The target is an S1 motif domain-containing protein from a viral metagenome.

Target sequence: MSLQNVFYPSIIDYIQELFPNEVNAHADINTILLEKVKNSIGDKCSKEGYIKKESIKLIDRSIGKIVSSHFNGNIIFNLKLEVDICNVTEGNIIKCKVAGINKVGIMCEKKPLIIVLSKIYHEHNLEKFESIQIGDIIDVEVICSRFEYNDNEINVVGKLLDI

Starting nanobody, numbered sequentially along the chain: QVQLVESGGGLVQAGGSLRLSCAASGRSISRYPMAWFRQAPGKEREFVAAVSYTGYTKYADSVKGRFTISRDNAKNTVFLQMNSLKPEDTAVYYCAATTFRPSLRFPELYEYWGQGTQVTVSS

In silico complex, binder last:
């Protein structure tokens, strides 16, 4: 229900291109591909959500194919990756730690989530809302989330869970 | 405690450039994330750009590559360089500050606001 871990394992397809000189290195191709993938998509948002860099594992790859683009002779690999992805949706309950308070609201952090609770949404609960202090552990219901490709965080608007 | 005053708006033809300034007073902005928002008539205020106190920048997709946010802590001023302006950039531009992270795109999470400066882009 309220989860400490906001990451879920997923299998994704990914296309990685290598230059010929990268292929000609004496290092294992799988090692080079994995390092390139980690640097390209790790600790950033994909279309599906935030990908934890250290979770990325290469499950399988195609035989490399030369790109017919005539400029570079690059080699394309179709990869199957196992990754941990974070994405939250409306109604999810998140347990998080209060990291900041100002006159307009409360900010909580649970990497990669930045969760903000607006005072405007808590006017009928104002006494409880204003009793919250930095360092408190609170339960937050997601109202909405937003991220864009390559963001290093997911922005969440939440509300205190009323019981 | 923080007062923000925008300047540099005006009328400009499409394809032109403007540089907006946000002068802060009452407190140094060196520790505050700063942002620009804009509001066209009849529309909600929308995020344009932000800069963290460490210099990390973030832009709305609609302005990425055309606008540049920067800060001059010695002058207690934040700037928005706007290039390749389009009629859809016409709006009142507001400077804002918060102690929350600068990547926040929600205007209700900014504590301090300037009065705004009008930018009008003619076709």
């Amino acid at each position: 229900m309220s989860l400490q871990n906001v990451f879920y394992p997923s299998i994704i397809d990914y296309i990685q291109e290598l230059f010929p000189n990268e292929v000609n290195a004496h290092a294992d191709i799988n090692t080079i591909l994995l390092e390139k993938v980690k640097n390209s998509i790790g600790d950033k948002c994909s279309k599906e959500g935030y990908i934890k860099k250290e979770s990325i594992k290469l499950i399988d790859r195609s035989i490399g194919k030369i790109v017919s683009s005539h400029f570079n002779g690059n080699i394309i690999f179709n990869l199957k990756l196992e990754v941990d992805i974070c994405n939250v949706t409306e109604g999810n309950i998140i347990k998080c730690k209060v990291a900041g308070i100002n006159k307009v609201g409360i900010m909580c952090e649970k990497k990669p989530l930045i969760i903000v609770l607006s005072k405007i949404y808590h006017e009928h609960n104002l006494e409880k809302f204003e009793s919250i202090q930095i360092g408190d552990i609170i339960d937050v219901e997601v109202i909405c989330s937003r991220f864009e490709y390559n963001d290093n965080e997911i922005n969440v608007v939440g509300k205190l869970l009323d019981i | 405690q923080v007062q923000l005053v925008e300047s540099g708006g005006g009328l400009v033809q499409a394809g032109g450039s403007l540089r907006l300034s946000c002068a802060a007073s009452g407190r140094s902005i060196s520790r505050y994330p700063m942002a620009w928002f804009r509001q066209a008539p009849g529309k909600e205020r929308e995020f344009v750009a932000a800069v963290s106190y460490t210099g990390y920048t973030k832009y709305a997709d609609s302005v990425k590559g055309r606008f540049t946010i920067s800060r001059d802590n010695a002058k207690n001023t934040v700037f928005l360089q706007m290039n390749s302006l389009k009629p859809e950039d016409t709006a009142v531009y507001y400077c804002a500050a918060t102690t929350f992270r600068p990547s926040l795109r929600f205007p209700e999470l900014y504590e301090y606001w300037g009065q705004g400066t009008q930018v009008t882009v003619s076709s």

Every structure and every verdict on binding here comes from computation, and none from experiment.

The binder's Tyr56, in CDR2, grazes target Asn152. In CDR3, Glu111 rests against target Asn102 and Lys103, and Tyr112 brushes that same lysine. If we put aspartate in place of Tyr56, valine in place of Glu111 and glutamine in place of Tyr112, does predicted binding go down? Yes, it drops sharply, and the starting design remains the reference, the best so far. No reliable bound arrangement emerges. Losing an acid near a lysine may hurt, but the three mutations cannot be separated.

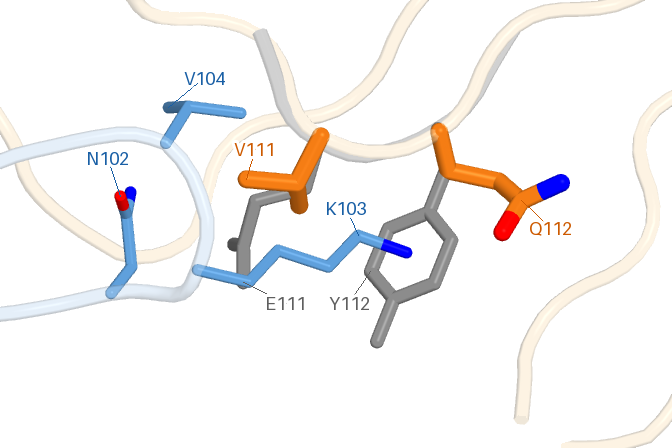
Valine at 111 and glutamine at 112, overlaid on the reference pose near target Asn102, Lys103 and Val104, with old side chains gray, new ones orange and target residues blue. Here and below, any dashes link polar atoms that lie close in one sampled model; the text goes by what most predictions agree on, which may be fewer bonds.

With only tryptophan in place of Glu111, beside target Asn102 and Lys103, is the binder a weaker or stronger predicted partner? Much weaker, it appears, with no dependable pose. A bulky, uncharged ring probably suits this polar spot poorly.

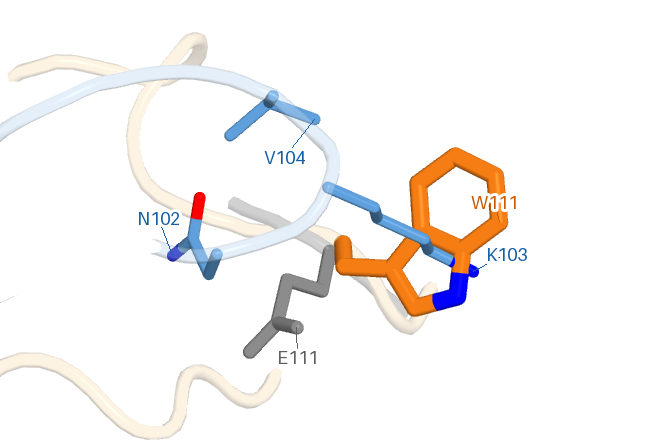
Tryptophan at 111, overlaid on the reference pose near target Asn102, Lys103 and Val104.

In CDR3, Phe106 lies against target Val157 and Leu109 against target Val116. Is it a predicted upgrade to have tyrosine in place of Phe106, phenylalanine in place of Leu109 and valine in place of Glu111? No, it is a steep downgrade, and the complex cannot be placed with confidence. Larger side chains may crowd the valines, though the loss of Glu111 could be enough to explain it.

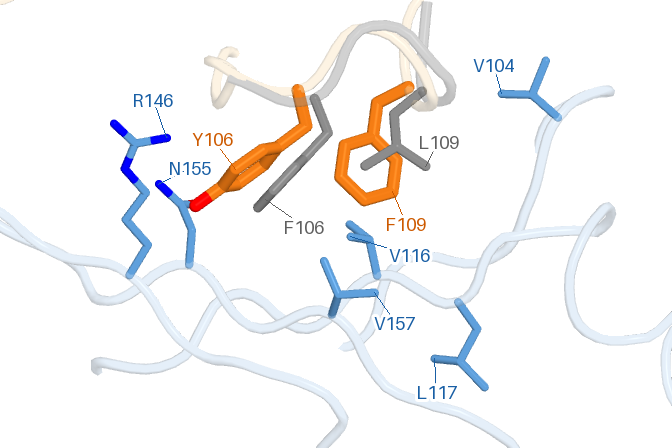
Tyrosine at 106 and phenylalanine at 109, overlaid on the reference pose near target Val104, Val116, Arg146 and Val157.

What does glutamate in place of Leu109, the neighbor of target Val116, do to predicted binding? Binding becomes far weaker, and no credible pose remains. The likely cost is pressing a charge against a nonpolar surface.

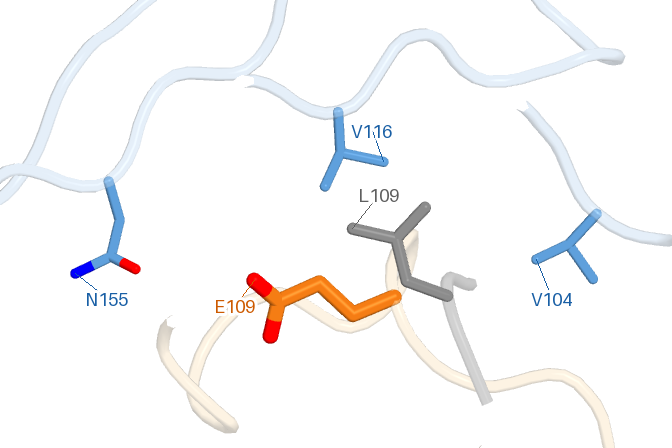
Glutamate at 109, with target Val104, Val116 and Asn155.

Thr98, early in CDR3, forms a hydrogen bond with target Asn102. If we introduce alanine in place of Thr98, does predicted binding go down? Yes, it falls a long way, leaving the docking uncertain. Alanine has no hydroxyl, so it may give up both that bond and some support for the loop.

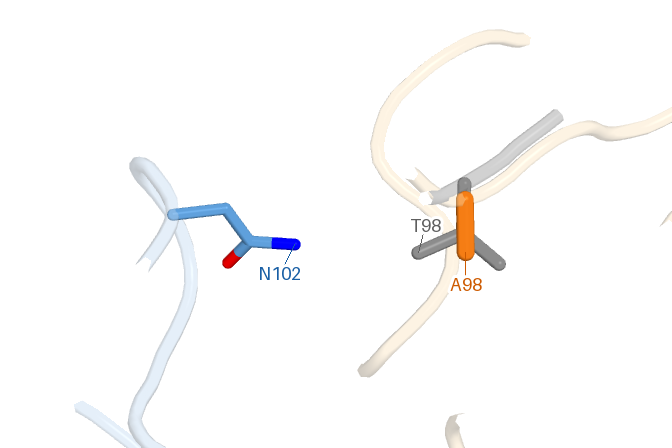
Alanine at 98, with target Asn102.

At the end of CDR3, Tyr110 and Tyr112 only skim target Val104 and Lys103, respectively. Do serine in place of Tyr110 and phenylalanine in place of Tyr112 make a weaker or stronger predicted partner? Far weaker, it appears, with no settled pose. Such light contacts do not explain the loss; perhaps one or both tyrosines help shape the loop.

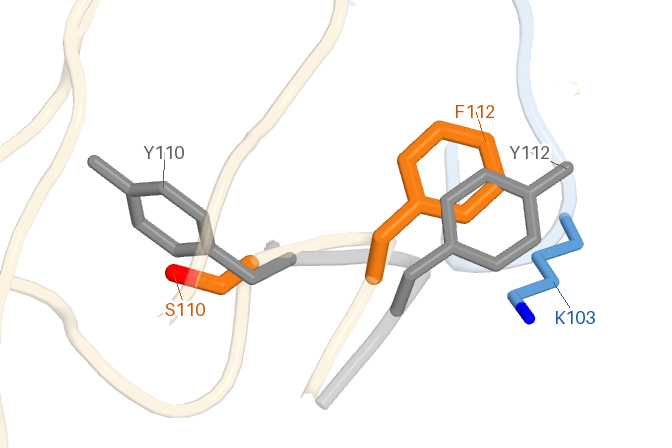
Serine at 110 and phenylalanine at 112, with target Lys103.

Ser103, in mid-CDR3, hydrogen-bonds to target Glu153. Is glycine in place of Ser103 a predicted upgrade over the reference? Yes, and this variant becomes the reference. The glycine merely grazes target Asn155, but other contacts shift. The binder's Lys58 moves its salt bridge from target Asp151 to Glu153, Arg105 gains a backbone hydrogen bond with target Arg146, and Phe106 reaches target Ser145. Thr98 loses its bond to target Asn102, and Leu104 leaves target Val116. Glycine's flexibility plausibly lets the loop settle into a better overall fit.

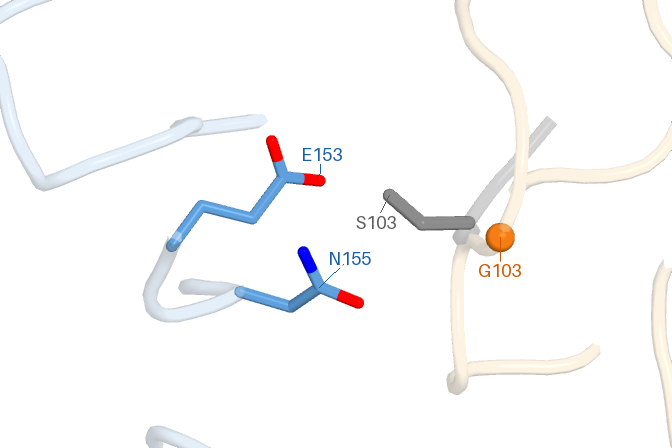
Glycine at 103, with target Glu153 and Asn155.

Arg101 forms salt bridges with target Glu109 and Glu153 and lies against target Met107 and Ile114. Pro102 brushes target Glu153, while Phe106 covers target Cys144, Ser145, Arg146, Asn155 and Val157. What follows for predicted binding from tyrosine in place of Arg101, glycine in place of Pro102 and leucine in place of Phe106? Binding becomes stronger, and all three mutations carry forward.

Tyr101 packs against target Met107 and Glu109 and hydrogen-bonds to the latter, while Gly102 makes only glancing contacts. Leu106 trades target Cys144 and Ser145 for Val116 and Val156. The Gly103 backbone now bonds to target Glu153 and Glu108 meets target Val157, though Arg105 leaves target Arg146. A suppler loop and a closer nonpolar fit may outweigh the lost salt bridges, but the credit belongs to the set.

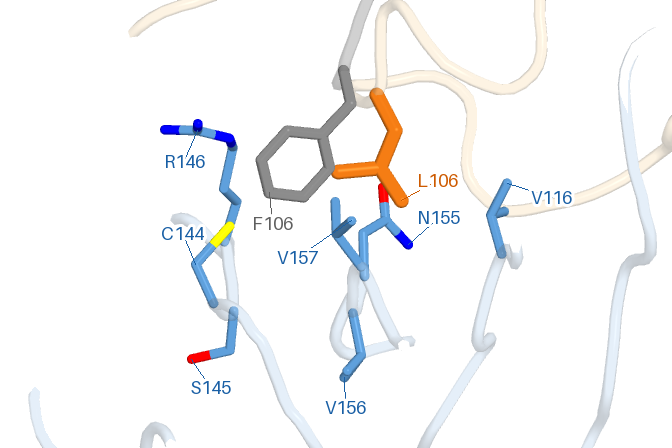
Leucine at 106, with target Val116, Cys144, Ser145, Arg146, Asn155, Val156 and Val157.

Tyr56 and Thr98 now touch target Asn152 and Asn102, respectively, only lightly. With serine in place of each, does predicted binding go down? No, it holds about steady, and the reference stays. Ser56 has no lasting target contact, Ser98 still grazes target Asn102, and Lys58 swaps its salt bridge for a hydrogen bond with target Asn152. Unlike alanine, serine keeps a hydroxyl at 98, which may be why it is tolerated.

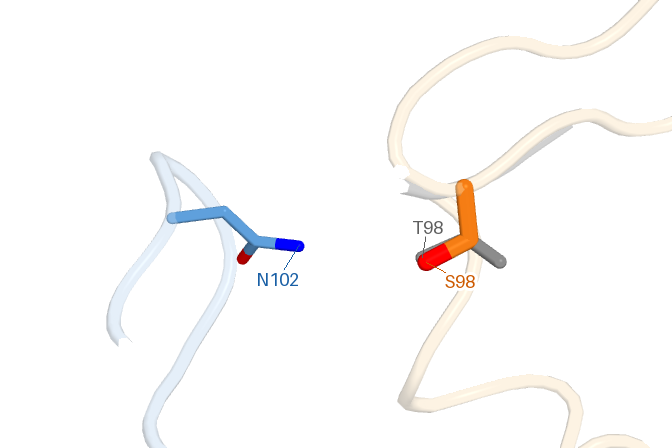
Serine at 98, with target Asn102.

Leu106 sits among target Val116, Arg146, Asn155, Val156 and Val157, and Glu108 lies against target Ser118 and Val157. Glu111 contacts target Asn102, Lys103 and Val104, hydrogen-bonding to the first. Do aspartate in place of Leu106, phenylalanine in place of Glu108 and glutamine in place of Glu111 give a weaker or stronger predicted partner? Much weaker, it appears, and no trustworthy pose is found. A charge among the valines is a plausible cause, though this step isolates none of the mutations.

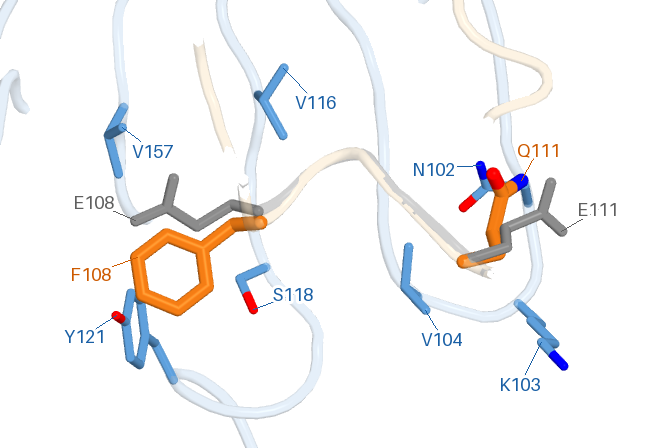
Phenylalanine at 108 and glutamine at 111, overlaid on the reference pose near target Asn102, Lys103, Ser118, Tyr121 and Val157.

In CDR3, Thr99 skims target Asn102, and Phe100 spreads across target Gly100 to Asn102 and Gly105 to Met107. Are serine in place of Thr99 and leucine in place of Phe100 a predicted upgrade? Yes, and both enter the reference. Ser99 stays marginal, while Leu100 keeps target Gly100, Ile101, Asn102 and Met107 but releases Gly105 and Ile106. Glu108 gains a hydrogen bond to target Tyr121. The smaller pair may let the loop seat more comfortably.

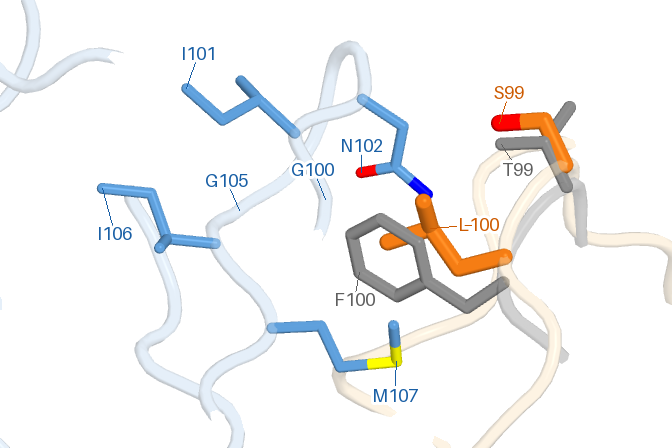
Serine at 99 and leucine at 100, with target Gly100, Ile101, Asn102, Gly105, Ile106 and Met107.

Leu100 holds that patch around target Ile101 and Met107, and Leu109 now makes a backbone hydrogen bond with target Asn102. What consequence do isoleucine in place of Leu100 and glycine in place of Leu109 have for predicted binding? Binding becomes far weaker, with no convincing pose. Isoleucine branches nearer the backbone and may fit badly, or glycine may loosen this stretch too much.

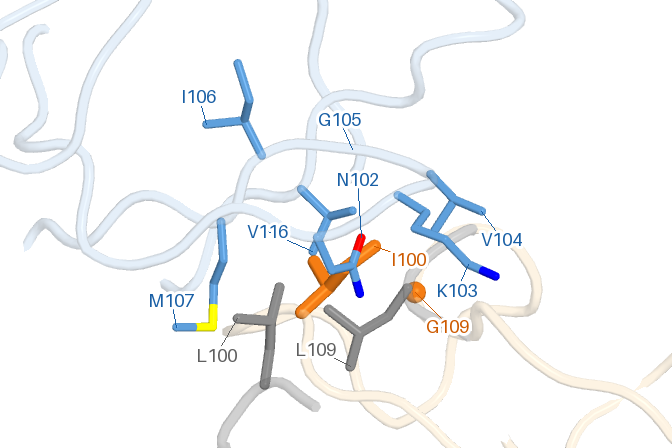
Isoleucine at 100 and glycine at 109, overlaid on the reference pose near target Asn102, Met107 and Val116.

Thr98 is again hydrogen-bonded to target Asn102, Tyr101 engages target Met107 and Glu109, and Gly102 brushes target Met107, Ile114 and Glu153. If we put asparagine in place of both Thr98 and Tyr101, and leucine in place of Gly102, does predicted binding go down? Yes, it drops steeply. Asn98 keeps the hydrogen bond and Leu102 packs against target Met107 and Ile114, but Asn101 finds no stable partner. Leu100 loses target Ile101, Leu104 its backbone bond to target Asn155, and Leu106 its contact with target Val156. Together these losses suggest a displaced loop.

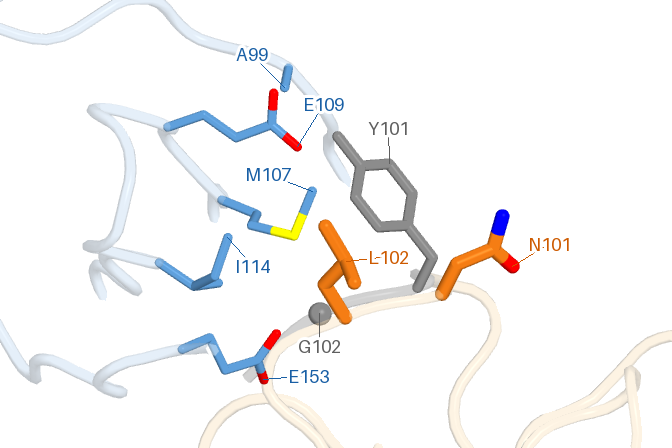
Asparagine at 101 and leucine at 102, with target Ala99, Met107, Glu109, Ile114 and Glu153.

Leu109 still bonds through its backbone to target Asn102. Does alanine in place of Leu109 make a weaker or stronger predicted partner? Stronger, it appears, and this becomes the reference. Ala109 retains the bond and packs against target Val116. A methyl group seems sufficient here, offering nonpolar contact without bulk, charge or glycine's looseness.

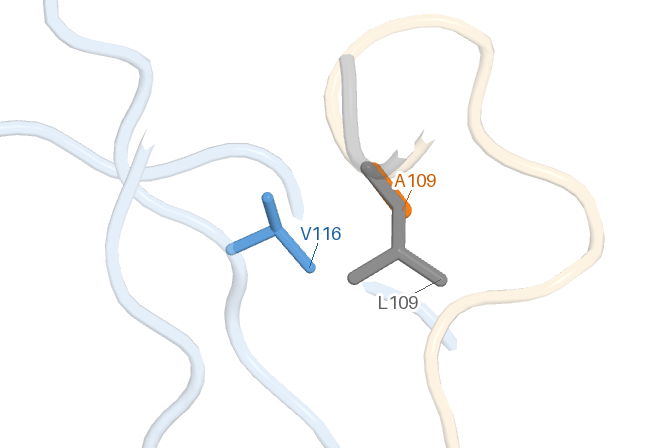
Alanine at 109, with target Val116.

Ser99 grazes target Asn102, while Glu108 lies against target Ser118, Tyr121 and Val157 and hydrogen-bonds to the tyrosine. Are alanine in place of Ser99 and aspartate in place of Glu108 a predicted upgrade? No, they are a downgrade, and the reference stands. Ala99 has no consistent target contact, and Asp108 keeps only target Val157. Aspartate is probably too short to reach target Tyr121, although the mutation at 99 may contribute.

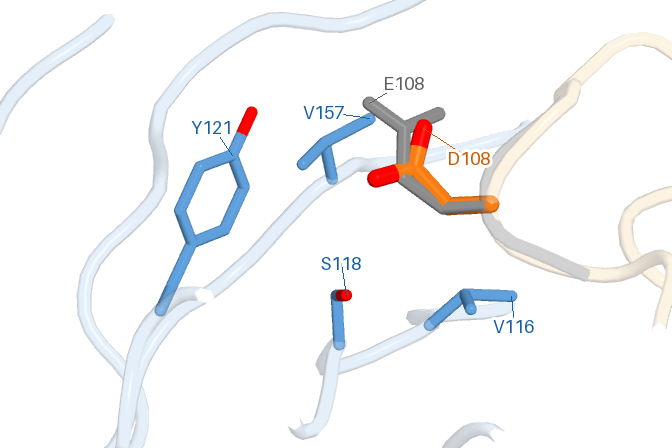
Aspartate at 108, with target Val116, Ser118, Tyr121 and Val157.

The best design carries Ser99, Leu100, Tyr101, Gly102, Gly103, Leu106 and Ala109, all in CDR3. It has a confidently modelled interface and is predicted to bind far better than the start.

Final sequence: QVQLVESGGGLVQAGGSLRLSCAASGRSISRYPMAWFRQAPGKEREFVAAVSYTGYTKYADSVKGRFTISRDNAKNTVFLQMNSLKPEDTAVYYCAATSLYGGLRLPEAYEYWGQGTQVTVSS

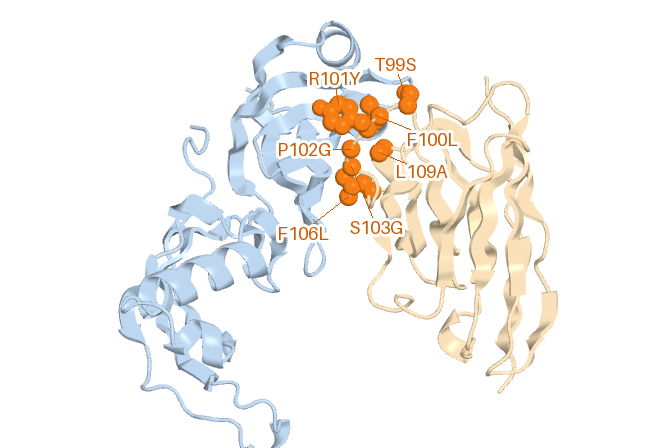
The final complex, with the target pale blue, the binder pale orange and side chains that differ from the start as orange spheres.

For this target, the predictions favor a CDR3 that lays modest nonpolar side chains on its strands: leucine at 100 against target Ile101 and Met107, leucine at 106 among target Val116, Val156 and Val157, and alanine at 109 against target Val116. They favor tyrosine at 101, bonded to target Glu109, followed by glycines at 102 and 103. Of these choices, only Gly103 and Ala109 are tested singly.

Around this core, the predictions favor a small hydroxyl-bearing residue at 98 near target Asn102, a glutamate at 108 long enough to reach target Tyr121, and glutamate at 111 beside target Asn102 and Lys103. Lys58 and Arg105 supply salt bridges to target Glu153 and Asp151. The clearest things to avoid are alanine at 98, glutamate at 109 and tryptophan at 111. Every variant that replaces Glu111 fares much worse in the predictions, as do those that put aspartate at 106, shorten Tyr101 to asparagine or alter Tyr110 and Tyr112 together, though combined mutations leave the individual blame uncertain.